Designing a minibinder for a DUF1643 domain-containing protein

The binder covers a target helix that mixes exposed nonpolar side chains with glutamates, along with nearby acidic strand residues and an aromatic patch. The target is a DUF1643 domain-containing protein from Bacteroidota, and the minibinder has 84 residues. Nothing here is measured: all structures and outcomes are computed predictions.

Target sequence: MTGQLSIFEDTSIVEAGAEISECGQYRYKLWRIWDKRKPLILWIMHNPSKADSVSDDPTINRVTDFSKRWGFGGFYVGNLFPYRETNPDILKGINIEELIPHENCLAINEMIALCDFHLLAHGNPVVNPGRWQHVAKWHYLKLTKSGNPGHPLYLKANLKPIPF

Starting binder: QIPDLFDPFDKKDLKRKKKLVEEYFEPRGIDVDGLFRSGDRDLREKIRSFLRVFFSDGGFPGDPELWALVIKFLRQVVRYFRRN

Predicted starting complex, target first:
Amino acid sequence: MTGQLSIFEDTSIVEAGAEISECGQYRYKLWRIWDKRKPLILWIMHNPSKADSVSDDPTINRVTDFSKRWGFGGFYVGNLFPYRETNPDILKGINIEELIPHENCLAINEMIALCDFHLLAHGNPVVNPGRWQHVAKWHYLKLTKSGNPGHPLYLKANLKPIPF
Amino acid sequence: QIPDLFDPFDKKDLKRKKKLVEEYFEPRGIDVDGLFRSGDRDLREKIRSFLRVFFSDGGFPGDPELWALVIKFLRQVVRYFRRN
Repeated sequence: MTGQLSIFEDTSIVEAGAEISECGQYRYKLWRIWDKRKPLILWIMHNPSKADSVSDDPTINRVTDFSKRWGFGGFYVGNLFPYRETNPDILKGINIEELIPHENCLAINEMIALCDFHLLAHGNPVVNPGRWQHVAKWHYLKLTKSGNPGHPLYLKANLKPIPF
Repeated sequence: QIPDLFDPFDKKDLKRKKKLVEEYFEPRGIDVDGLFRSGDRDLREKIRSFLRVFFSDGGFPGDPELWALVIKFLRQVVRYFRRN
């Protein structure tokens, strides 16, 4: 059974959803749109949480706040690993083909085409996700010590995207 | 507001890319003009179907230049519908 999407009570939201696999194990896309006349931003995160709370997901709240501050009308979220798991260290024990079904590649490229701006924000991957080959002008907020695009949670609210 | 970080819509560029994309897809039986038919709510499904054909034919990651062309074309298609 697929999980129900978190819909905040925000009267400006005009479209929201997610693409979750039939078995419930994978989330390929999540989106929130509040102004269809404004540009859209794609965020690439590490992996979705297992226990997605409808109204209390701190990462999605953070993504929403940044996206609104920067003047976007909505966002999509994609993932390096569409595998739903709250503790990312658990992914270390799972085969890469199970972590990243081919459908994820399709989903990411669909979102690249739908969005006007493309941002990597996945932190340090817990396993090697393979070479990132998706074509866009990618941006980041802050690099980790290892040179990876930092996750938005706990970053300063006034940061702005920087091109690679 | 973020400074101009978007590619602007360019009608001439869209026409040029469309012809190049047609050279790949039309011999494979795929109607590129179908992307431009009305129906805002169907655009995501049309893009997905279009990309799925390209993936199944081995276009990504096998030909990264063609893949980049297809993606840039699709982004202009999206902008076409947002402008109209």

Every edit is in the binder. Each mutant is built on and compared with the incumbent, the best design so far.

1. Problem: Arg44 pairs with target Glu15, hydrogen-bonds to Tyr76 and touches Leu114. Ile47 grazes the target helix, while Arg82 bonds to target Asp116 and the Leu114 backbone. Is Arg44Met+Ile47Leu+Arg82Ile a downgrade?

Solution: Yes, a large predicted downgrade, with no reliable placement on the target. Removing salt bridges from both helices 3 and 4 of the binder is a plausible cause.

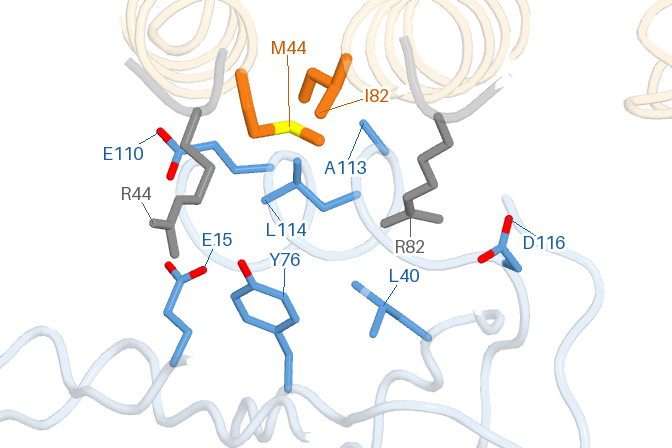
Overlay of Arg44Met and Arg82Ile near target Glu15, Tyr76, Leu114 and Asp116, with old side chains gray, new ones orange and target residues blue. Dashes in these pictures mark polar contacts in a single prediction; some don't hold up in repeat predictions, and the text doesn't count them.

2. Problem: In the binder's opening loop, Ile2 lies against target Trp70, Phe72, Phe117 and Pro161, and Leu5 against target Phe117. Ile47 skims the target helix. Could you check whether Ile2Lys+Leu5Lys+Ile47Val makes a stronger partner?

Solution: No, a far weaker one is predicted. Val47 meets target Glu110, but neither lysine keeps a lasting contact. The aromatic patch probably suits nonpolar side chains better than charges.

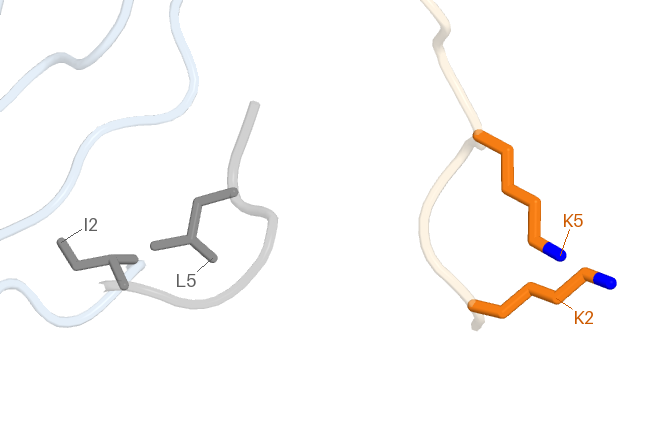
Overlay of the binder's Ile2Lys and Leu5Lys.

3. Problem: Arg44 pairs with target Glu15; on helix 4, Arg75 touches target Ala113 and His118, and Val78 touches target Leu114. Determine whether binding rises after Arg44Tyr+Arg75Gly+Val78Leu.

Solution: No, predicted binding falls sharply, and the docking is uncertain. Tyrosine cannot replace the salt bridge, and glycine may loosen the helix.

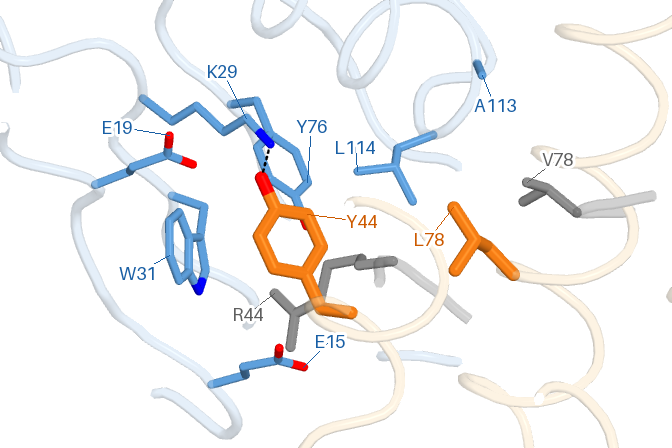
Arg44Tyr and Val78Leu with target Glu15, Tyr76 and Leu114.

4. Problem: Phe6 contacts target Pro39, Phe72, Asp116 and Phe117. Ile47 brushes target Leu114, and Leu51 rests on target Leu106, Asn109 and Glu110. Should Phe6Tyr+Ile47Leu+Leu51Ile count as a downgrade?

Solution: No, essentially a lateral move in the prediction, so the incumbent stays. Tyr6 loses the target phenylalanines, Leu47 settles against target Leu114, and Ile51 keeps the same neighbors. Small gains and losses may cancel.

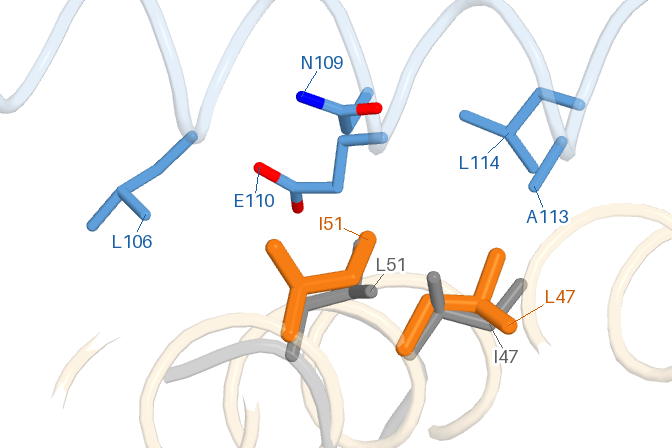
Leu51Ile and Ile47Leu with target Leu106, Asn109, Glu110 and Leu114.

5. Problem: Ile47 skims the target helix, Ile71 meets target Asn109, and Arg75 touches target Ala113 and His118. Does Ile47Thr+Ile71Val+Arg75Phe give the target a stronger partner?

Solution: No, a much weaker one is expected, with no dependable binding mode. Threonine and valine are smaller and form helices less readily, which might contribute.

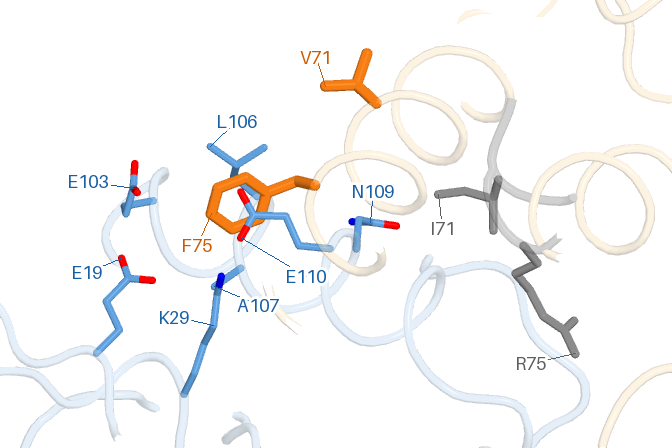
Overlay of Arg75Phe and Ile71Val with target Leu106, Asn109 and Glu110.

6. Problem: Ile2 covers the aromatic patch, Trp67 leans on and hydrogen-bonds to target Asn109, and Arg75 touches target Ala113 and His118. Determine whether binding rises after Ile2Leu+Trp67His+Arg75Gln.

Solution: Yes, predicted binding rises, and this mutant becomes the incumbent. Leu2 retains a backbone hydrogen bond with target Trp70, and His67 still bonds to target Asn109. Gln75 adds a hydrogen bond to the target's Ile112 backbone, while binder Leu74 and Arg82 now reach target Ala113 and Arg37, respectively. The glutamine's amide may help, though no edit is tested alone.

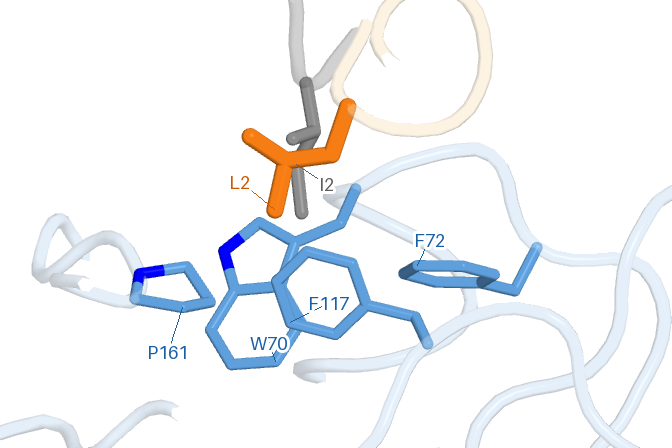
Ile2Leu with target Trp70, Phe72, Phe117 and Pro161.

7. Problem: Along helix 3, Arg44 and Arg52 pair with target Glu15 and Glu103, and Phe55 covers target Cys105, Leu106 and Asn109. We would like to know whether Arg44Ile+Arg52Gln+Phe55Met is a downgrade.

Solution: Yes, a severe one in the model, leaving the binder's position unresolved. Neutral replacements probably leave the target's glutamates without good partners.

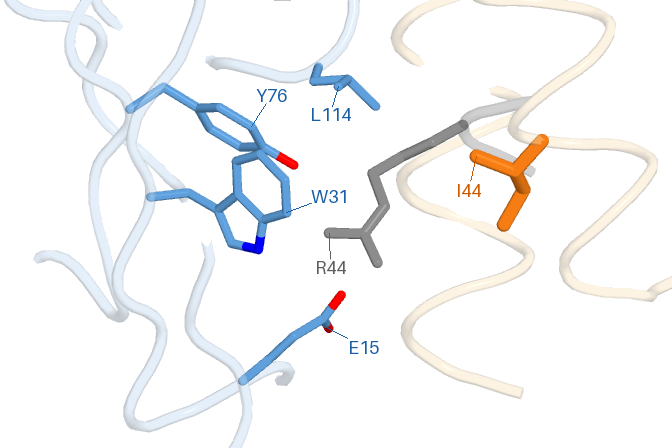
Overlay of Arg44Ile with target Glu15, Tyr76 and Leu114.

8. Problem: Ile47 now rests on target Leu114, while His67 and Gln75 hydrogen-bond to target Asn109 and Ile112. Would Ile47Phe+His67Met+Gln75Tyr make a stronger partner?

Solution: No, a far weaker one is predicted. No trustworthy complex emerges, so lost hydrogen bonds and crowding by the new rings are only possible explanations.

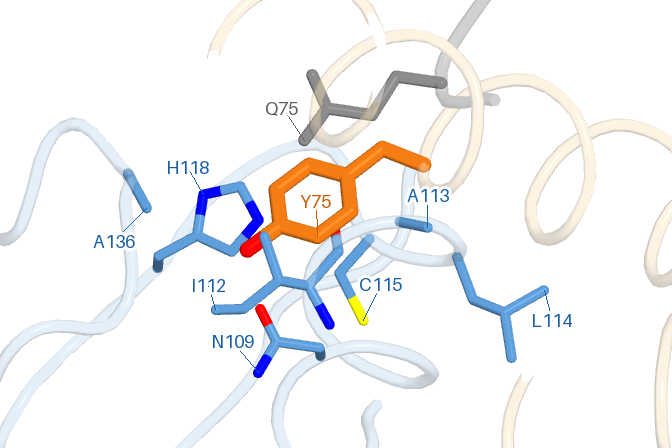
Overlay of Gln75Tyr with target Ile112, Ala113 and His118.

9. Problem: Leu2 sits on the aromatic patch, Pro3 grazes target Trp70, and Leu51 touches target Asn109 and Glu110. Determine whether binding rises after Leu2Phe+Pro3Ile+Leu51Arg.

Solution: No, computed binding falls steeply, without a clear docking arrangement. Phenylalanine may crowd the patch, or arginine may fit poorly between the helices.

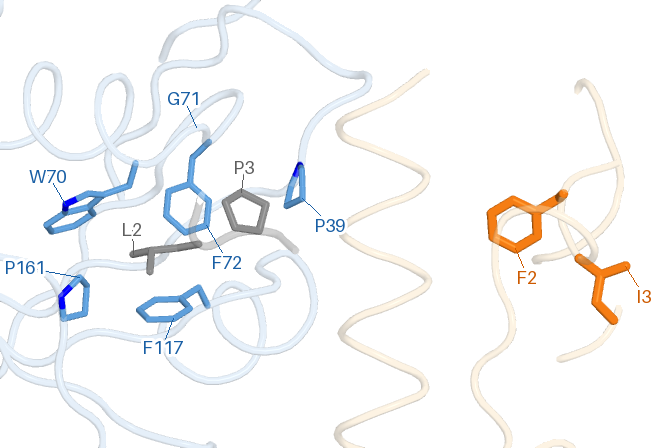
Overlay of Leu2Phe and Pro3Ile with target Trp70, Phe72 and Phe117.

10. Problem: Ile47 touches target Leu114, Phe55 covers target Cys105, Leu106 and Asn109, and Arg79 pairs with target Asp116. Is Ile47Thr+Phe55Val+Arg79Tyr a downgrade?

Solution: Yes, a large predicted downgrade. The binder docks differently: Thr47 has no stable contact, Val55 moves to target Glu110, Ala113 and Leu114, and Tyr79 to target Val135 and Ala136. The lost ring and salt bridge probably help fix the incumbent's alignment.

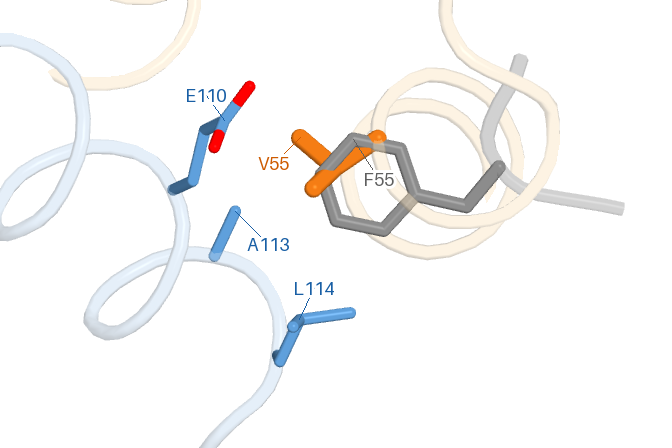
Overlay of Phe55Val with target Glu110, Ala113 and Leu114.

11. Problem: Leu2 occupies the aromatic patch, loop residue Phe60 meets target Cys105, Gln133 and His134, and Leu74 touches target Ala113. Could you check whether Leu2Val+Phe60Tyr+Leu74Ala yields a stronger partner?

Solution: No, the model gives a much weaker one and cannot place it reliably. Shortening both leucines may sacrifice nonpolar contact, and the added hydroxyl could be costly to bury.

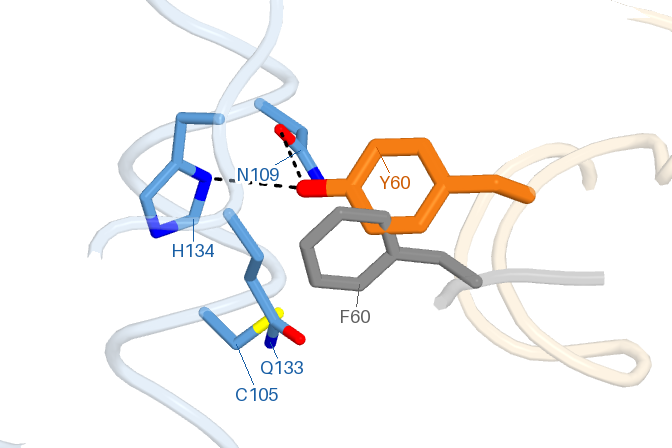
Phe60Tyr with target Cys105, Gln133 and His134.

12. Problem: Leu51 touches target Asn109 and Glu110, Arg52 engages target Glu103 and Leu106, and Pro61 meets target Gln133. Determine whether binding rises after Leu51Met+Arg52Asn+Pro61Thr.

Solution: No, predicted binding falls. Met51 keeps its neighbors, but Asn52 loses the salt bridge. Thr61 disengages, and binder Phe60 leaves target Gln133 and His134, suggesting that proline helps shape this loop.

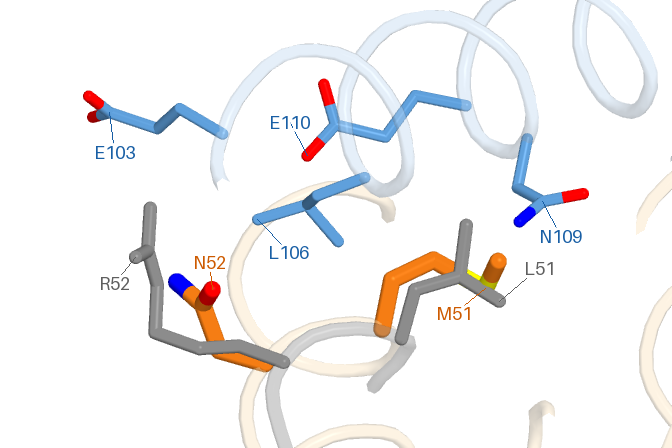
Leu51Met and Arg52Asn with target Glu103, Leu106, Asn109 and Glu110.

13. Problem: Arg48 pairs with target Glu19 and Glu110, Leu51 also touches that Glu110, and Arg52 pairs with target Glu103. Should Arg48Phe+Leu51Glu+Arg52Gln be considered a downgrade?

Solution: Yes, a major one is predicted, with no credible bound arrangement. Removing positive charges while adding a negative one probably sets the binder against this acidic surface.

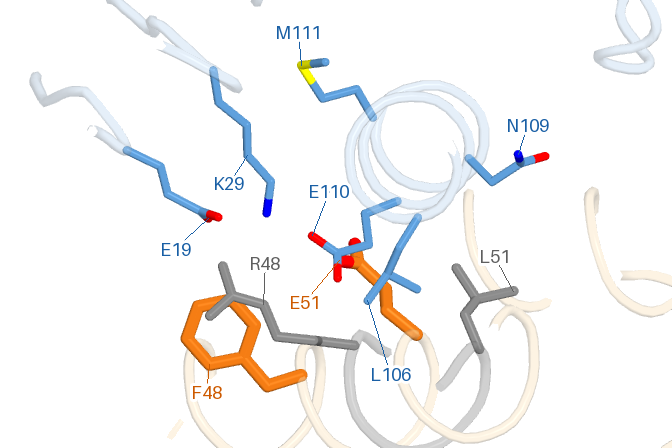
Overlay of Leu51Glu and Arg48Phe with target Glu19, Lys29 and Glu110.

14. Problem: Arg48 bridges target Glu19 and Glu110, Phe55 covers target Cys105 and Leu106, and His67 bonds to target Asn109. Does Arg48Lys+Phe55Lys+His67Arg offer a stronger partner?

Solution: No, a far weaker one is expected, and its placement is doubtful. Positive charge alone seems insufficient, and Lys55 would put it on a largely nonpolar spot.

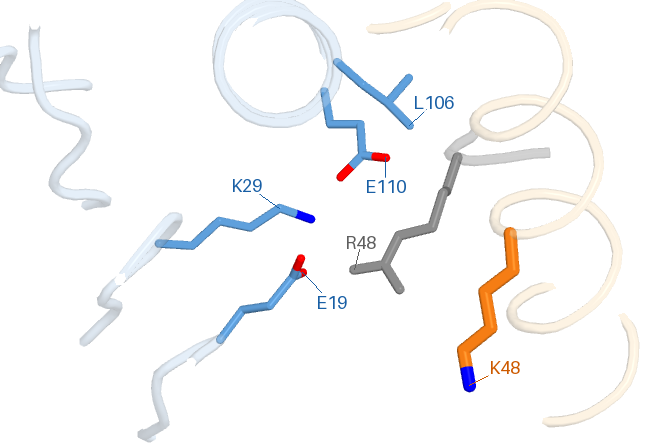
Overlay of Arg48Lys with target Glu19, Lys29 and Glu110.

15. Problem: Gln1 hydrogen-bonds to the target's Gly71 backbone, Leu2 holds the aromatic patch, and Arg52 pairs with target Glu103. Determine whether binding rises after Gln1Trp+Leu2Tyr+Arg52Asn.

Solution: No, modelled binding falls. Trp1 takes over the patch as Tyr2 loses contact. Asn52, short and neutral, again forfeits the salt bridge, which may explain part of the decline.

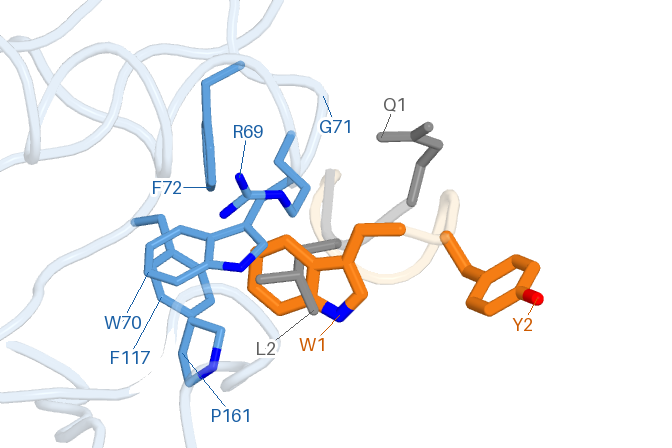
Gln1Trp and Leu2Tyr with target Trp70, Phe72, Phe117 and Pro161.

16. Problem: Pro3 brushes target Trp70, Arg44 pairs with target Glu15, and Phe55 spans target Cys105, Leu106 and Asn109. Is Pro3Ala+Arg44Gln+Phe55Leu a downgrade?

Solution: Yes, a predicted downgrade. Ala3 gains a backbone hydrogen bond with target Trp70, but Gln44 trades the salt bridge for hydrogen bonds to target Lys29 and Tyr76, and Leu55 reaches only target Leu106. The losses on helix 3 probably outweigh the loop's gain.

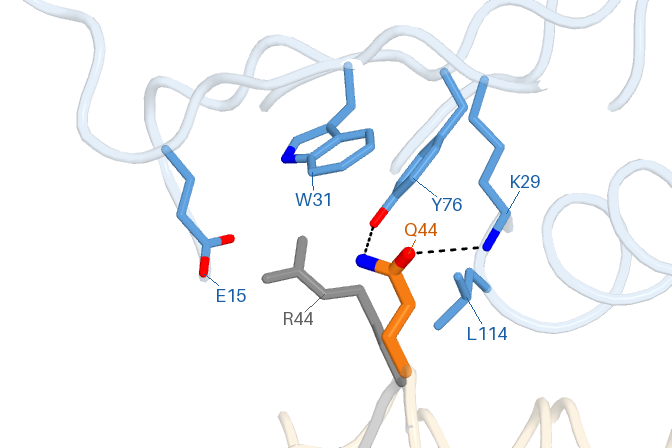
Arg44Gln with target Glu15, Lys29, Tyr76 and Leu114.

17. Problem: Pro3 grazes target Trp70, Phe6 contacts target Pro39, Phe72, Asp116 and Phe117, and Ser56 has no consistent contact. Could you check whether Pro3Ala+Phe6Leu+Ser56Glu makes a stronger partner?

Solution: Yes, a stronger partner is predicted, and it becomes the incumbent. Ala3 nestles against target Pro39, Gly71 and Phe72 and bonds to the Trp70 backbone. Leu6 keeps the old contacts, and Glu56 stays unengaged. Replacing proline frees a backbone NH, plausibly seating the loop better, though the other edits may contribute.

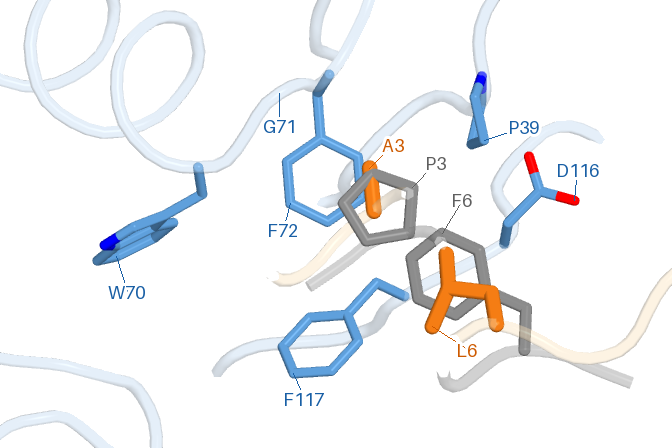
Phe6Leu and Pro3Ala with target Pro39, Trp70, Phe72 and Phe117.

18. Problem: Gln1 now lies on target Trp70 and Gly71, Lys46 lacks a regular contact, and Ala68 skims target Val135. Determine whether binding rises after Gln1Ser+Lys46Phe+Ala68Phe.

Solution: No, predicted binding falls sharply, with no convincing placement. Phe68 might crowd the interface, but the contacts do not establish a cause.

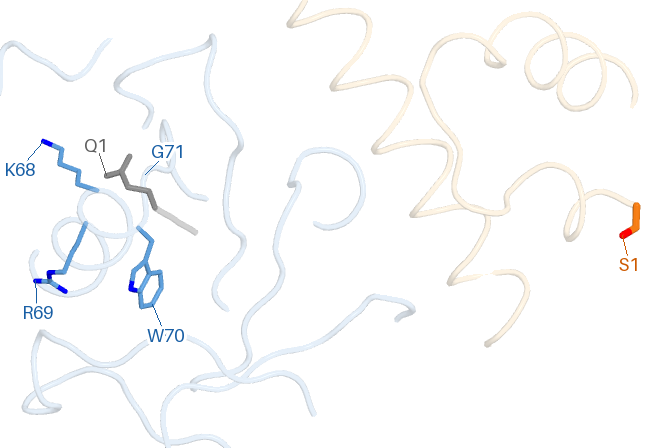
Overlay of Gln1Ser with target Arg69, Trp70 and Gly71.

The best design is mutant 17, predicted to be far better than the start. It carries Ile2Leu+Pro3Ala+Phe6Leu+Ser56Glu+Trp67His+Arg75Gln.

Final binder: QLADLLDPFDKKDLKRKKKLVEEYFEPRGIDVDGLFRSGDRDLREKIRSFLRVFFEDGGFPGDPELHALVIKFLQQVVRYFRRN

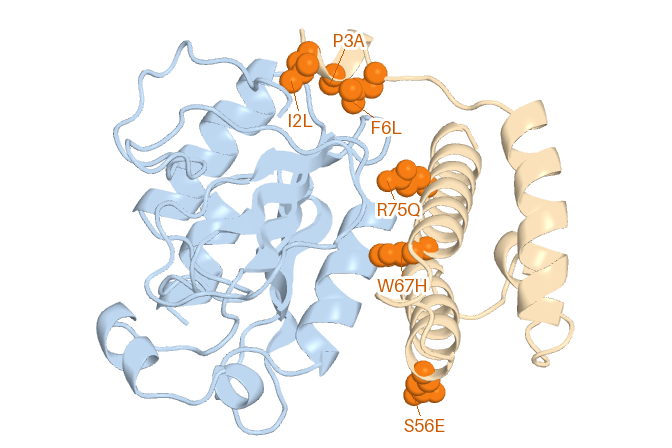
The final complex, with the target pale blue, the binder pale orange and side chains that differ from the start as orange spheres.

Because edits always come in groups, the target's preferences are inferences. At its aromatic patch, the predictions favor modest nonpolar binder residues, Leu2, Ala3 and Leu6, with a backbone free to bond to target Trp70. On binder helix 3, they favor Arg44, Arg48 and Arg52 facing the target's glutamates, an aliphatic side chain at position 51, and Phe55 over target Cys105 and Leu106, followed by the binder's Phe60 and Pro61 loop. On helix 4, they favor hydrogen bonds from His67 and Gln75, nonpolar contact from Ile71, Leu74 and Val78, and Arg79 and Arg82 beside target Asp116. They disfavor neutralizing the salt-bridging arginines, shrinking Phe55, or putting charges at binder positions 2, 5, 51 and 55.